# Side-chain edits in a minibinder against a streptococcal SMI1/KNR4 family protein

The target was an SMI1/KNR4 family protein from Streptococcus.

Target sequence: MSIITFEHSFFTYPQQIKSLISEGLVDFGAWYLMNDEQTSRRFEGLQTRYPDRRLYPFAKRDDNDDIACFDGSDNTTVHVIHDFANSGWEQKEIFPNIDAWLEYAEECNLQNESS

Starting binder sequence: GVELDRRFADQLLDFGARVAREGPRGFSVRDIERQLNGLLREHDDWFIAVARASPDAPERASRFRRELKRVFKRPLPERIVDRLIRRIFRDLLN

Folding the sequences together gives this model.
């Protein structure tokens, strides 16, 4: 079963993410794309902690519990969720697509390098 | 509460000792960051268990990760690195 294969019958991870993972391009410095086991564990936890959302995680920030996810019925919009926040307070950032999120991930690298 | 993951602790102590003994000649800053991140990522399931232990545990776990990275920002003697890593674990688990 390929990475990010726990999709419900109505959700498919975008090919851009699958391609990066299959090519081993998973380390973005401050962020990394999660493997199957990590993704599955975060998915199960996010469903438990935020049952009113269906969050499909794909990447995690290294120094905290921020998770990049798709939310609900589309595989375009990216949400950054602060996992373990009280329900209703988990939403941190929203991006219109993967490319916008990748830009943010690189910006996080620059912040880490300047600290 | 959550128990210390002995394998993770041993891996970090060994890594810290190697970095301190070899110093700048054996490790670039980038190499240290990459290897440390790899260890943290490998043990994310333990961090999830820690974060579930109490309402303030997620923040303590985030602080643990940041403090650990701070240990390696400058060269330090092996005994100091060992002591700092052990203190950072105690702060997380107590």
């Amino acid at each position: 079963m390929s990475i990010i294969t726990f999709e419900h019958s109505f959700f498919t991870y975008p090919q851009q993410i699958k391609s990066l993972i299959s090519e081993g391009l998973v380390d973005f410095g401050a962020w990394y794309l999660m493997n199957d086991e990590q993704t599955s564990r975060r998915f199960e936890g996010l469903q438990t902690r935020y049952p009113d959302r269906r969050l499909y995680p794909f990447a995690k920030r290294d120094d905290n519990d921020d998770i990049a996810c798709f939310d609900g019925s589309d595989n375009t919009t990216v949400h950054v969720i602060h996992d373990f926040a009280n329900s209703g307070w988990e939403q941190k950032e929203i991006f219109p697509n993967i490319d916008a999120w990748l830009e943010y991930a690189e910006e996080c690298n620059l912040q880490n390098e300047s600290s | 509460g959550v128990e210390l993951d002995r394998r993770f602790a041993d891996q970090l102590l060994d890594f810290g000792a190697r970095v301190a003994r070899e110093g700048p000649r054996g490790f670039s800053v980038r190499d240290i960051e990459r290897q440390l991140n790899g260890l943290l990522r490998e043990h994310d399931d333990w961090f999830i268990a820690v974060a579930r232990a109490s309402p303030d545990a997620p923040e303590r776990a985030s602080r643990f990760r940041r403090e650990l990275k701070r240990v390696f920002k400058r060269p330090l003697p092996e005994r100091i690195v060992d002591r700092l890593i052990r203190r950072i674990f105690r702060d997380l688990l107590n």

Every structure and every effect on binding described here was predicted by computation, not measured.

1. The first round applied I48L and R65A to the starting design, which served as the template, meaning the best design so far. Binder I48, in helix 2, had rested against target R41 and R42. Binder R65, in helix 3, had formed a salt bridge with target D65 and touched D63, close to the like charges of target R42 and K60. The predicted effect was strongly negative, and both edits were dropped. No reliable bound arrangement emerged, so the loss could not be divided between the altered branching and the missing charge.

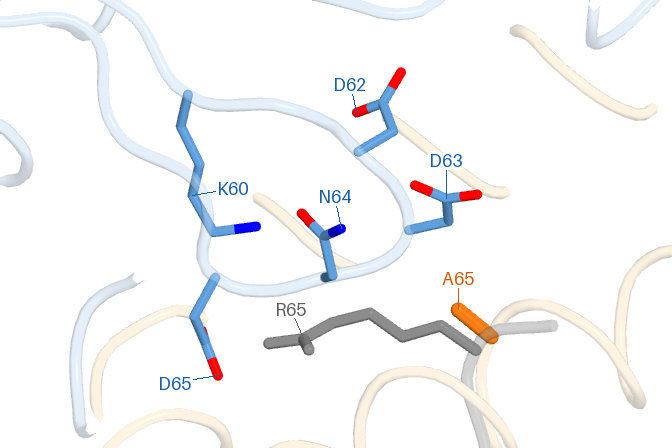
R65A laid onto the template's pose near target K60, D63 and D65, with the old side chain gray, the new one orange and target residues blue. Dashes in these pictures mark polar contacts in a single prediction; the discussion ignores those that don't recur across predictions.

2. R52E reversed the charge of a helix 2 residue that had leaned on target F84. The variant was predicted to bind better and became the template. Binder E52 kept that contact and added a salt bridge with target R49, suggesting that an acid suited this basic neighborhood. Elsewhere, binder D45 and S62 eased away from target R41 and N64, respectively, and binder R65 no longer lay close to target R42.

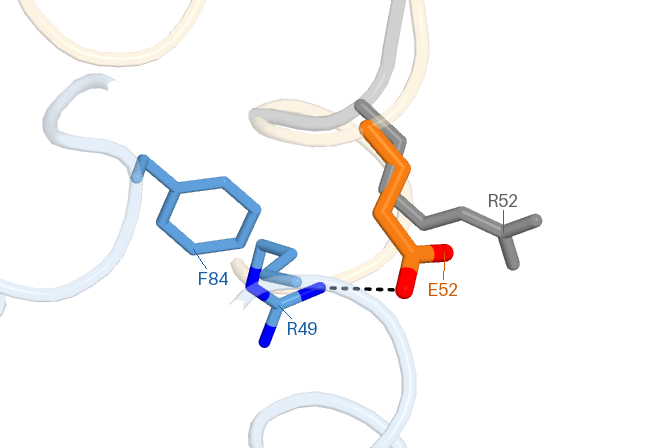
R52E with target R49 and F84.

3. Three helix 2 edits came together: N37R, R41L and D45Y. Binder N37 had touched target D62, while binder D45 had only grazed target R41. The binder's own R41 had formed salt bridges with target D27 and D62, lain against Y32, and made hydrogen bonds involving backbone atoms with G29 and Q38. The calculation strongly disfavored the set, which was discarded. The binder could not be placed with confidence. Leucine cannot pair with aspartates, a plausible cause, although the other edits may also have contributed.

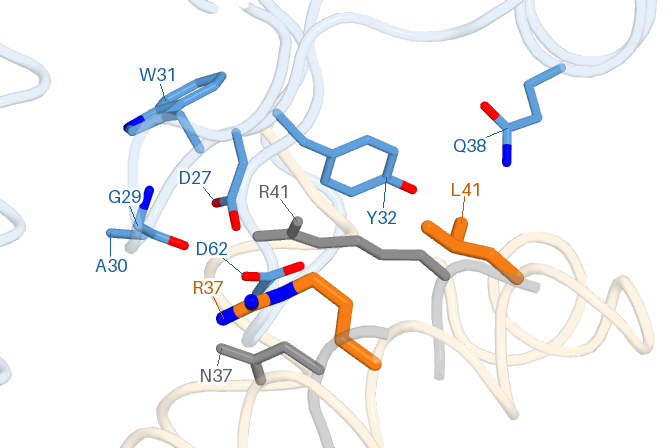
R41L and N37R laid onto the template's pose, with target D27, G29, Y32, Q38 and D62.

4. This round combined E42R and D44E in helix 2 with S62N in helix 3. Binder E42 had lacked a steady partner, and binder S62 had brushed target D63 and N64. Binder D44 had paired with target R42 and lain against K60, near the like charge of target D65. The variant was predicted to bind far worse, leaving the template unchanged. No dependable complex was obtained. A longer acid at position 44 may have fitted poorly, but that edit was not tested alone.

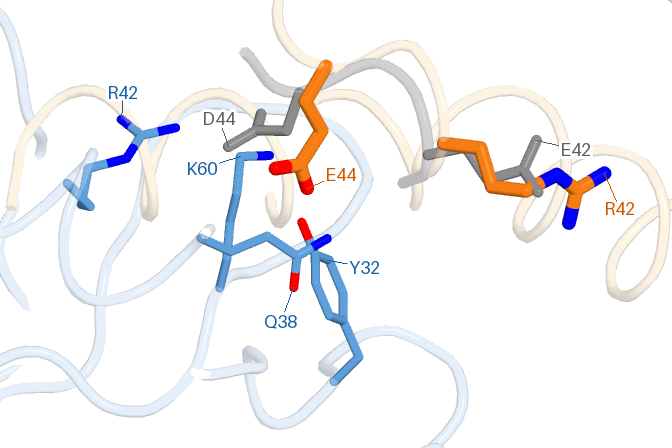
D44E and E42R overlaid on the template's pose, with target Y32, Q38, R42 and K60.

5. E52F put an aromatic ring in place of the binder glutamate that had bridged to target R49 and touched F84. Its predicted effect was large and negative, so E52 stayed. The variant had no convincing placement on the target. Loss of the salt bridge was probably only part of the reason, since the starting design had docked with arginine here; a rigid, nonpolar ring may also have suited the site less than a flexible, charged chain.

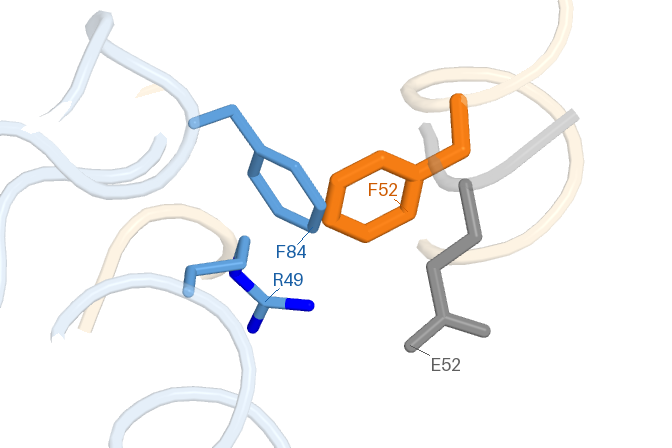
E52F on the template's pose, beside target R49 and F84.

6. D44W replaced the helix 2 aspartate that had sat against target R42 and K60. The edit was heavily disfavored by the calculation and was not kept. No trustworthy contacts could be read. Tryptophan removed a negative charge beside basic target residues and added considerable bulk, either of which could have disrupted the fit.

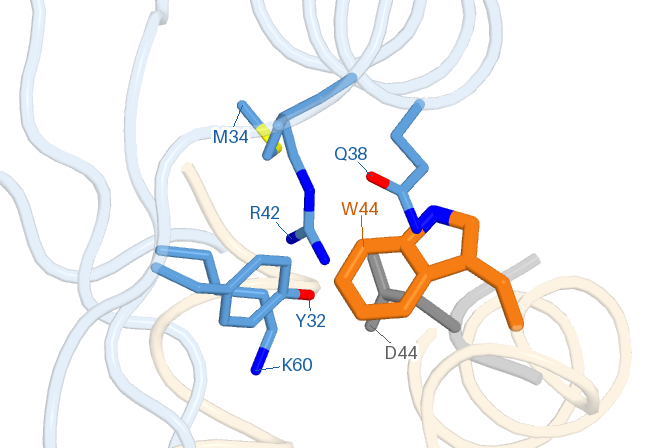
D44W superimposed on the template's pose, with target Y32, M34, Q38, R42 and K60.

7. N37Y and P58K altered a helix 2 residue that had contacted target D62 and a helix 3 residue that had contacted target F84. Much weaker binding was predicted, and the template was retained. The binding arrangement was left uncertain. Both replacements were larger than the originals, so crowding was possible at either site.

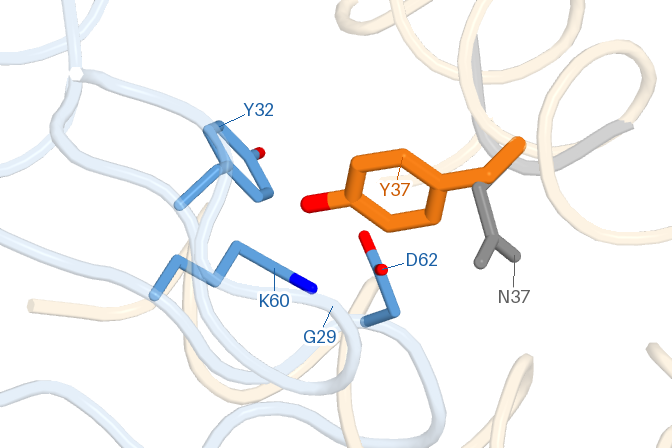
N37Y laid onto the template's pose, with target G29, Y32, K60 and D62.

8. I48D was paired with E52W in helix 2. The isoleucine had lain along target R41 and R42, and the glutamate had engaged target R49 and F84. The predicted effect was sharply negative, and neither edit was carried forward. The calculation found no reliable docking. An aspartate might seem suited to neighboring arginines, but it offers little surface for packing against their hydrocarbon stems. Its effect could not be separated from that of losing the acid at position 52.

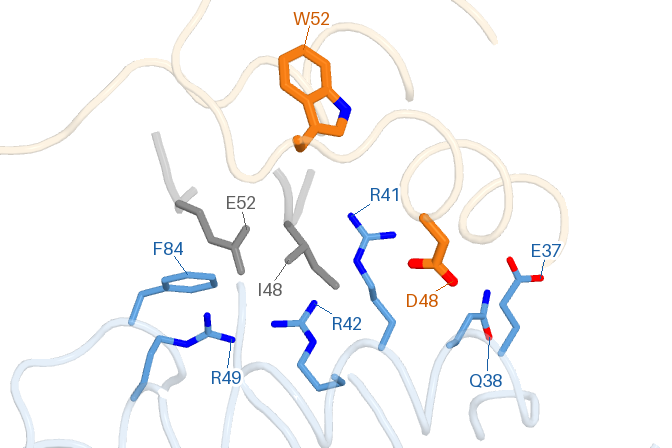
E52W and I48D overlaid on the template's pose, with target R41, R42, R49 and F84.

9. D44W, E52W and R65Y substituted aromatic rings for binder residues that had formed salt bridges with target R42, R49 and D65, respectively. This variant was predicted to bind far worse and was set aside. It yielded no credible complex. D44W alone had already incurred a large predicted penalty, so the result said little about the other two edits.

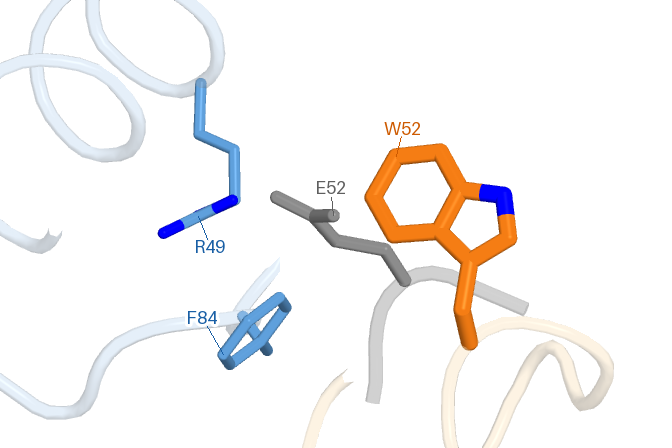
E52W on the template's pose, next to target R49 and F84.

10. I48T and R65A changed the binder isoleucine that had rested on target R41 and R42 and the binder arginine that had paired with target D65 near K60. The calculation disfavored the pair, and the template stood. The binder shifted on the target: its T48 hydrogen-bonded to target R42, its D45 settled against target R41, and its A65 had no steady partner. Lost packing and the lost salt bridge may have outweighed the new contacts. The penalty was milder than in round 1, but both the template and the residue at position 48 differed.

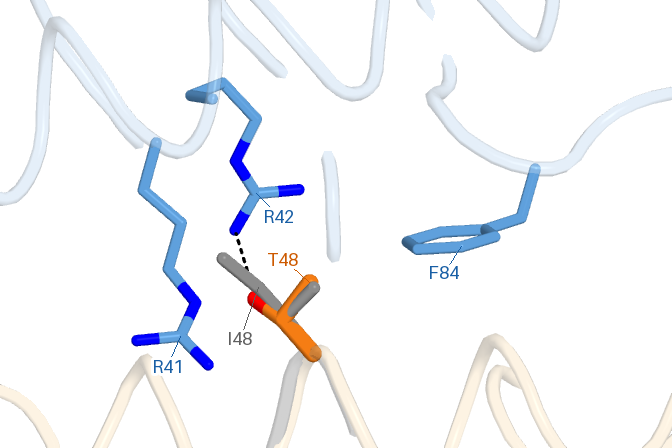
I48T with target R41, R42 and F84.

11. P58S edited the helix 3 proline that had touched target F84, and D82V edited a helix 4 residue with no stable target contact. The predicted effect was essentially neutral, and the edits were not adopted. Binder S58 still met target F84 and added a hydrogen bond to target D65. Binder S62 regained contact with target N64, while binder R65 again approached the like charge of target R42. These changes may have offset one another, and proline appeared dispensable at position 58.

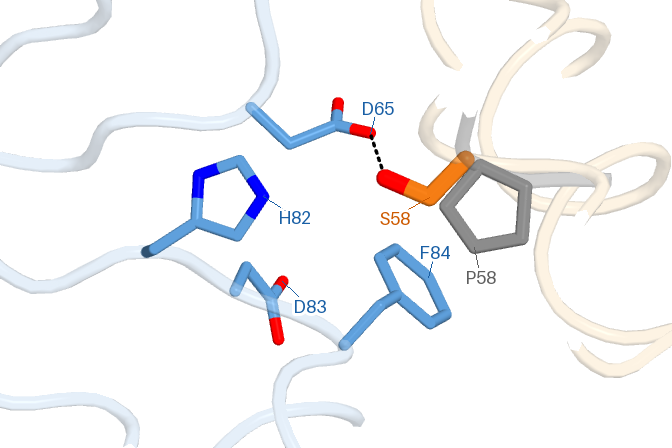
P58S with target D65, H82, D83 and F84.

12. N37E introduced an acid in helix 2 where the binder's asparagine had lain against target D62. The variant was predicted to bind much worse, so N37 was retained. No bound position could be assigned with confidence. Repulsion from target D62 was a likely reason. Length may also have mattered, as the sets containing arginine or tyrosine here had been strongly disfavored too.

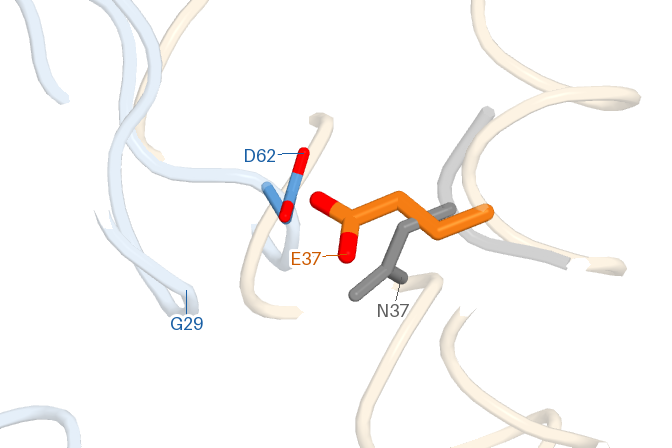
N37E superimposed on the template's pose, with target G29 and D62.

13. R34S and D45Y both fell in helix 2, where binder R34 had made no lasting target contact and binder D45 had only skimmed target R41. The calculation disfavored them by a wide margin, and both were dropped. No reliable complex resulted, and the sparse original contacts did not explain the loss. D45Y had also appeared in round 3, but was never isolated.

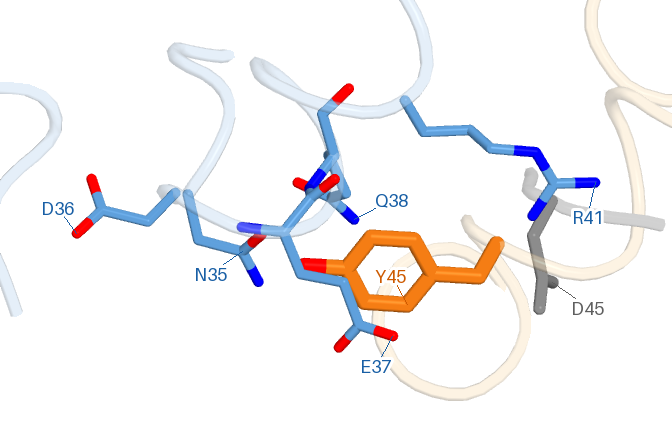
D45Y laid onto the template's pose, with target N35, E37, Q38 and R41.

14. N37E was combined with E52Q, exchanging an amide for an acid beside target D62 and an acid for an amide beside target R49 and F84. The predicted effect was strongly negative, and the template did not change. The variant's placement was unresolved. Glutamine could not preserve the salt bridge to target R49, but N37E alone had been enough for a large predicted loss, leaving the cost of E52Q unknown.

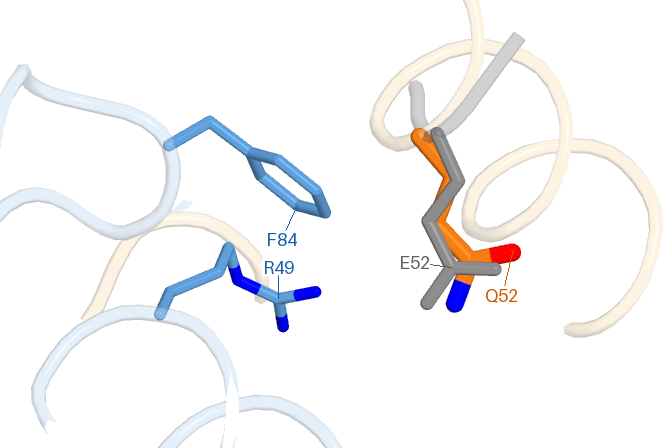
E52Q overlaid on the template's pose, with target R49 and F84.

15. E33R and A49E changed two peripheral positions of helix 2. Binder E33 had lacked a steady target contact, and binder A49 had scarcely reached target R41. The pair was favored by the calculation and entered the template. Binder R33 lightly touched target E113, binder E49 grazed target R41, and binder R65 moved near target R42 again. Each edit placed a charge near an opposite one, so improved electrostatic matching was plausible, though neither could be credited separately.

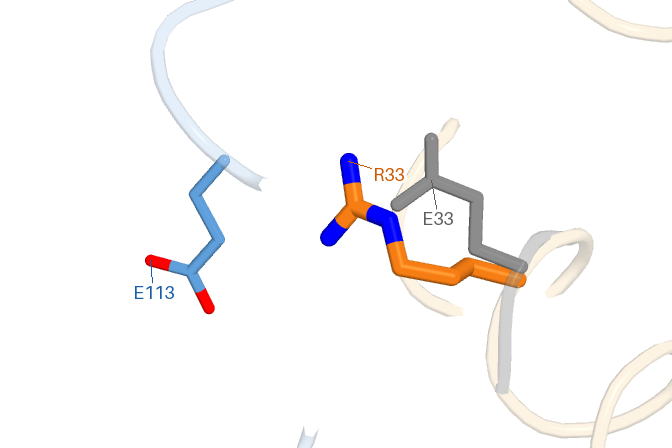
E33R with target E113.

16. K69F and F72L lay in helix 3, where binder K69 had made glancing contact with target D62 and D63 and binder F72 had no consistent target partner. The variant was predicted to bind better and became the template. Neither new residue held a steady contact with the target. Binder R33 came to rest on target N112, binder R65 drew away from target R42, and binder R41 lost its hydrogen bond to the backbone of target G29. These contacts did not clearly explain the gain, which may have been indirect.

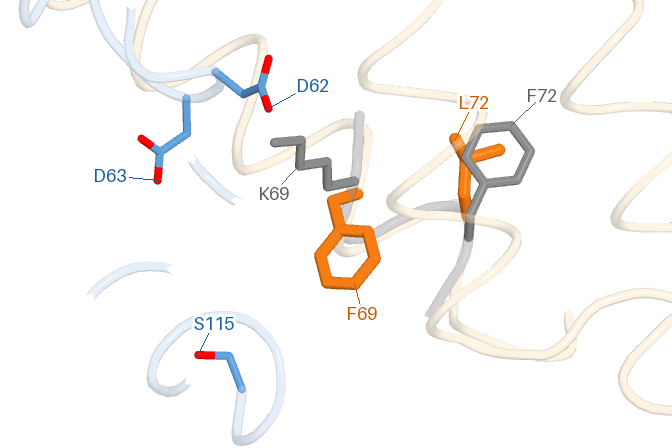
K69F and F72L with target D62, D63 and S115.

17. R6E, P58A and I88L were made in helices 1, 3 and 4, respectively. Of the original residues, only P58 had steadily touched the target, at F84. The predicted effect was positive, and all three edits were kept. Binder A58 preserved that contact, E6 and L88 had no steady target partners, and binder N37 gained a hydrogen bond to the backbone of target G29. Alanine and leucine generally suit helices, so a subtle adjustment of the fold was possible, but no edit's share was established.

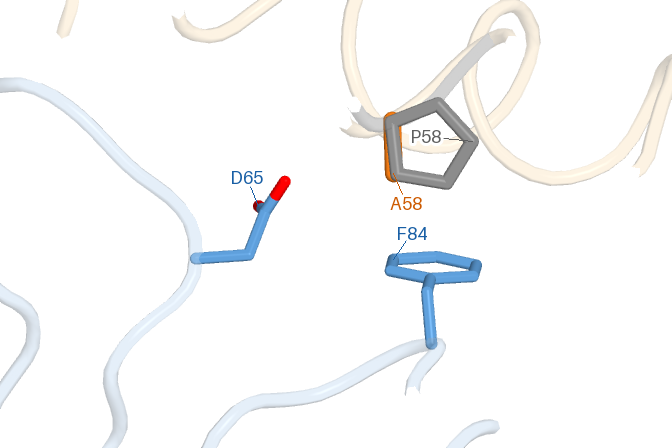
P58A with target D65 and F84.

The design from round 17 ranked best overall and was predicted to bind far better than the start, with a confidently modelled interface. It carried R6E, E33R, A49E, R52E, P58A, K69F, F72L and I88L.

Final binder sequence: GVELDERFADQLLDFGARVAREGPRGFSVRDIRRQLNGLLREHDDWFIEVAEASPDAAERASRFRRELFRVLKRPLPERIVDRLIRRLFRDLLN

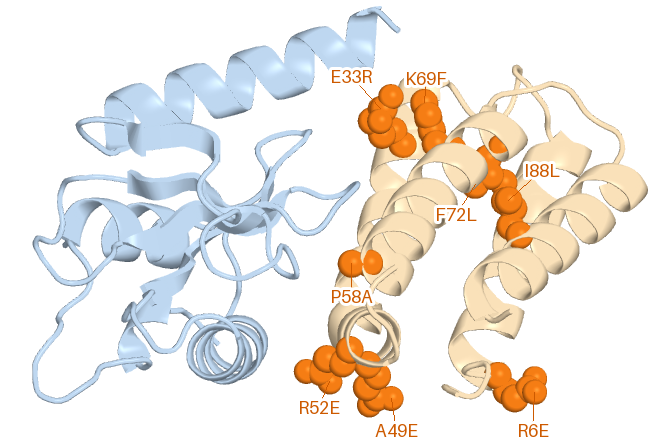
The whole final complex, with the target pale blue, the binder pale orange and the side chains that differ from the start as orange spheres.

Taken together, the predictions favored a binder whose helix 2 matched the changing charge of the target surface. Toward one end, binder R30 paired with target E113, binder R33 hydrogen-bonded to the backbone of target N112, and binder R41 bridged target D27 and D62 while resting on Y32. Among these arginines, position 37 was best served by a short, neutral amide that hydrogen-bonded to target G29 and D62. Farther along, acids were favored: binder D44 paired with target R42 and K60, and binder E52 with target R41 and R49. Between them, binder I48 supplied nonpolar packing against target R41 and R42. Small residues at binder positions 51 and 58 lay against target F84, while binder S62 and R65 met the target loop from D63 to D65.

The clearest things to avoid, each disfavored as a single edit, were glutamate at binder position 37, tryptophan at 44 and phenylalanine at 52. Replacing binder R41, D45, I48 or R65 was disfavored only in combinations, so the case for keeping each was less direct. Overall, the calculation favored preserving the central salt bridges, keeping bulky aromatic rings out of those positions, and adding complementary charge at the edges of the interface.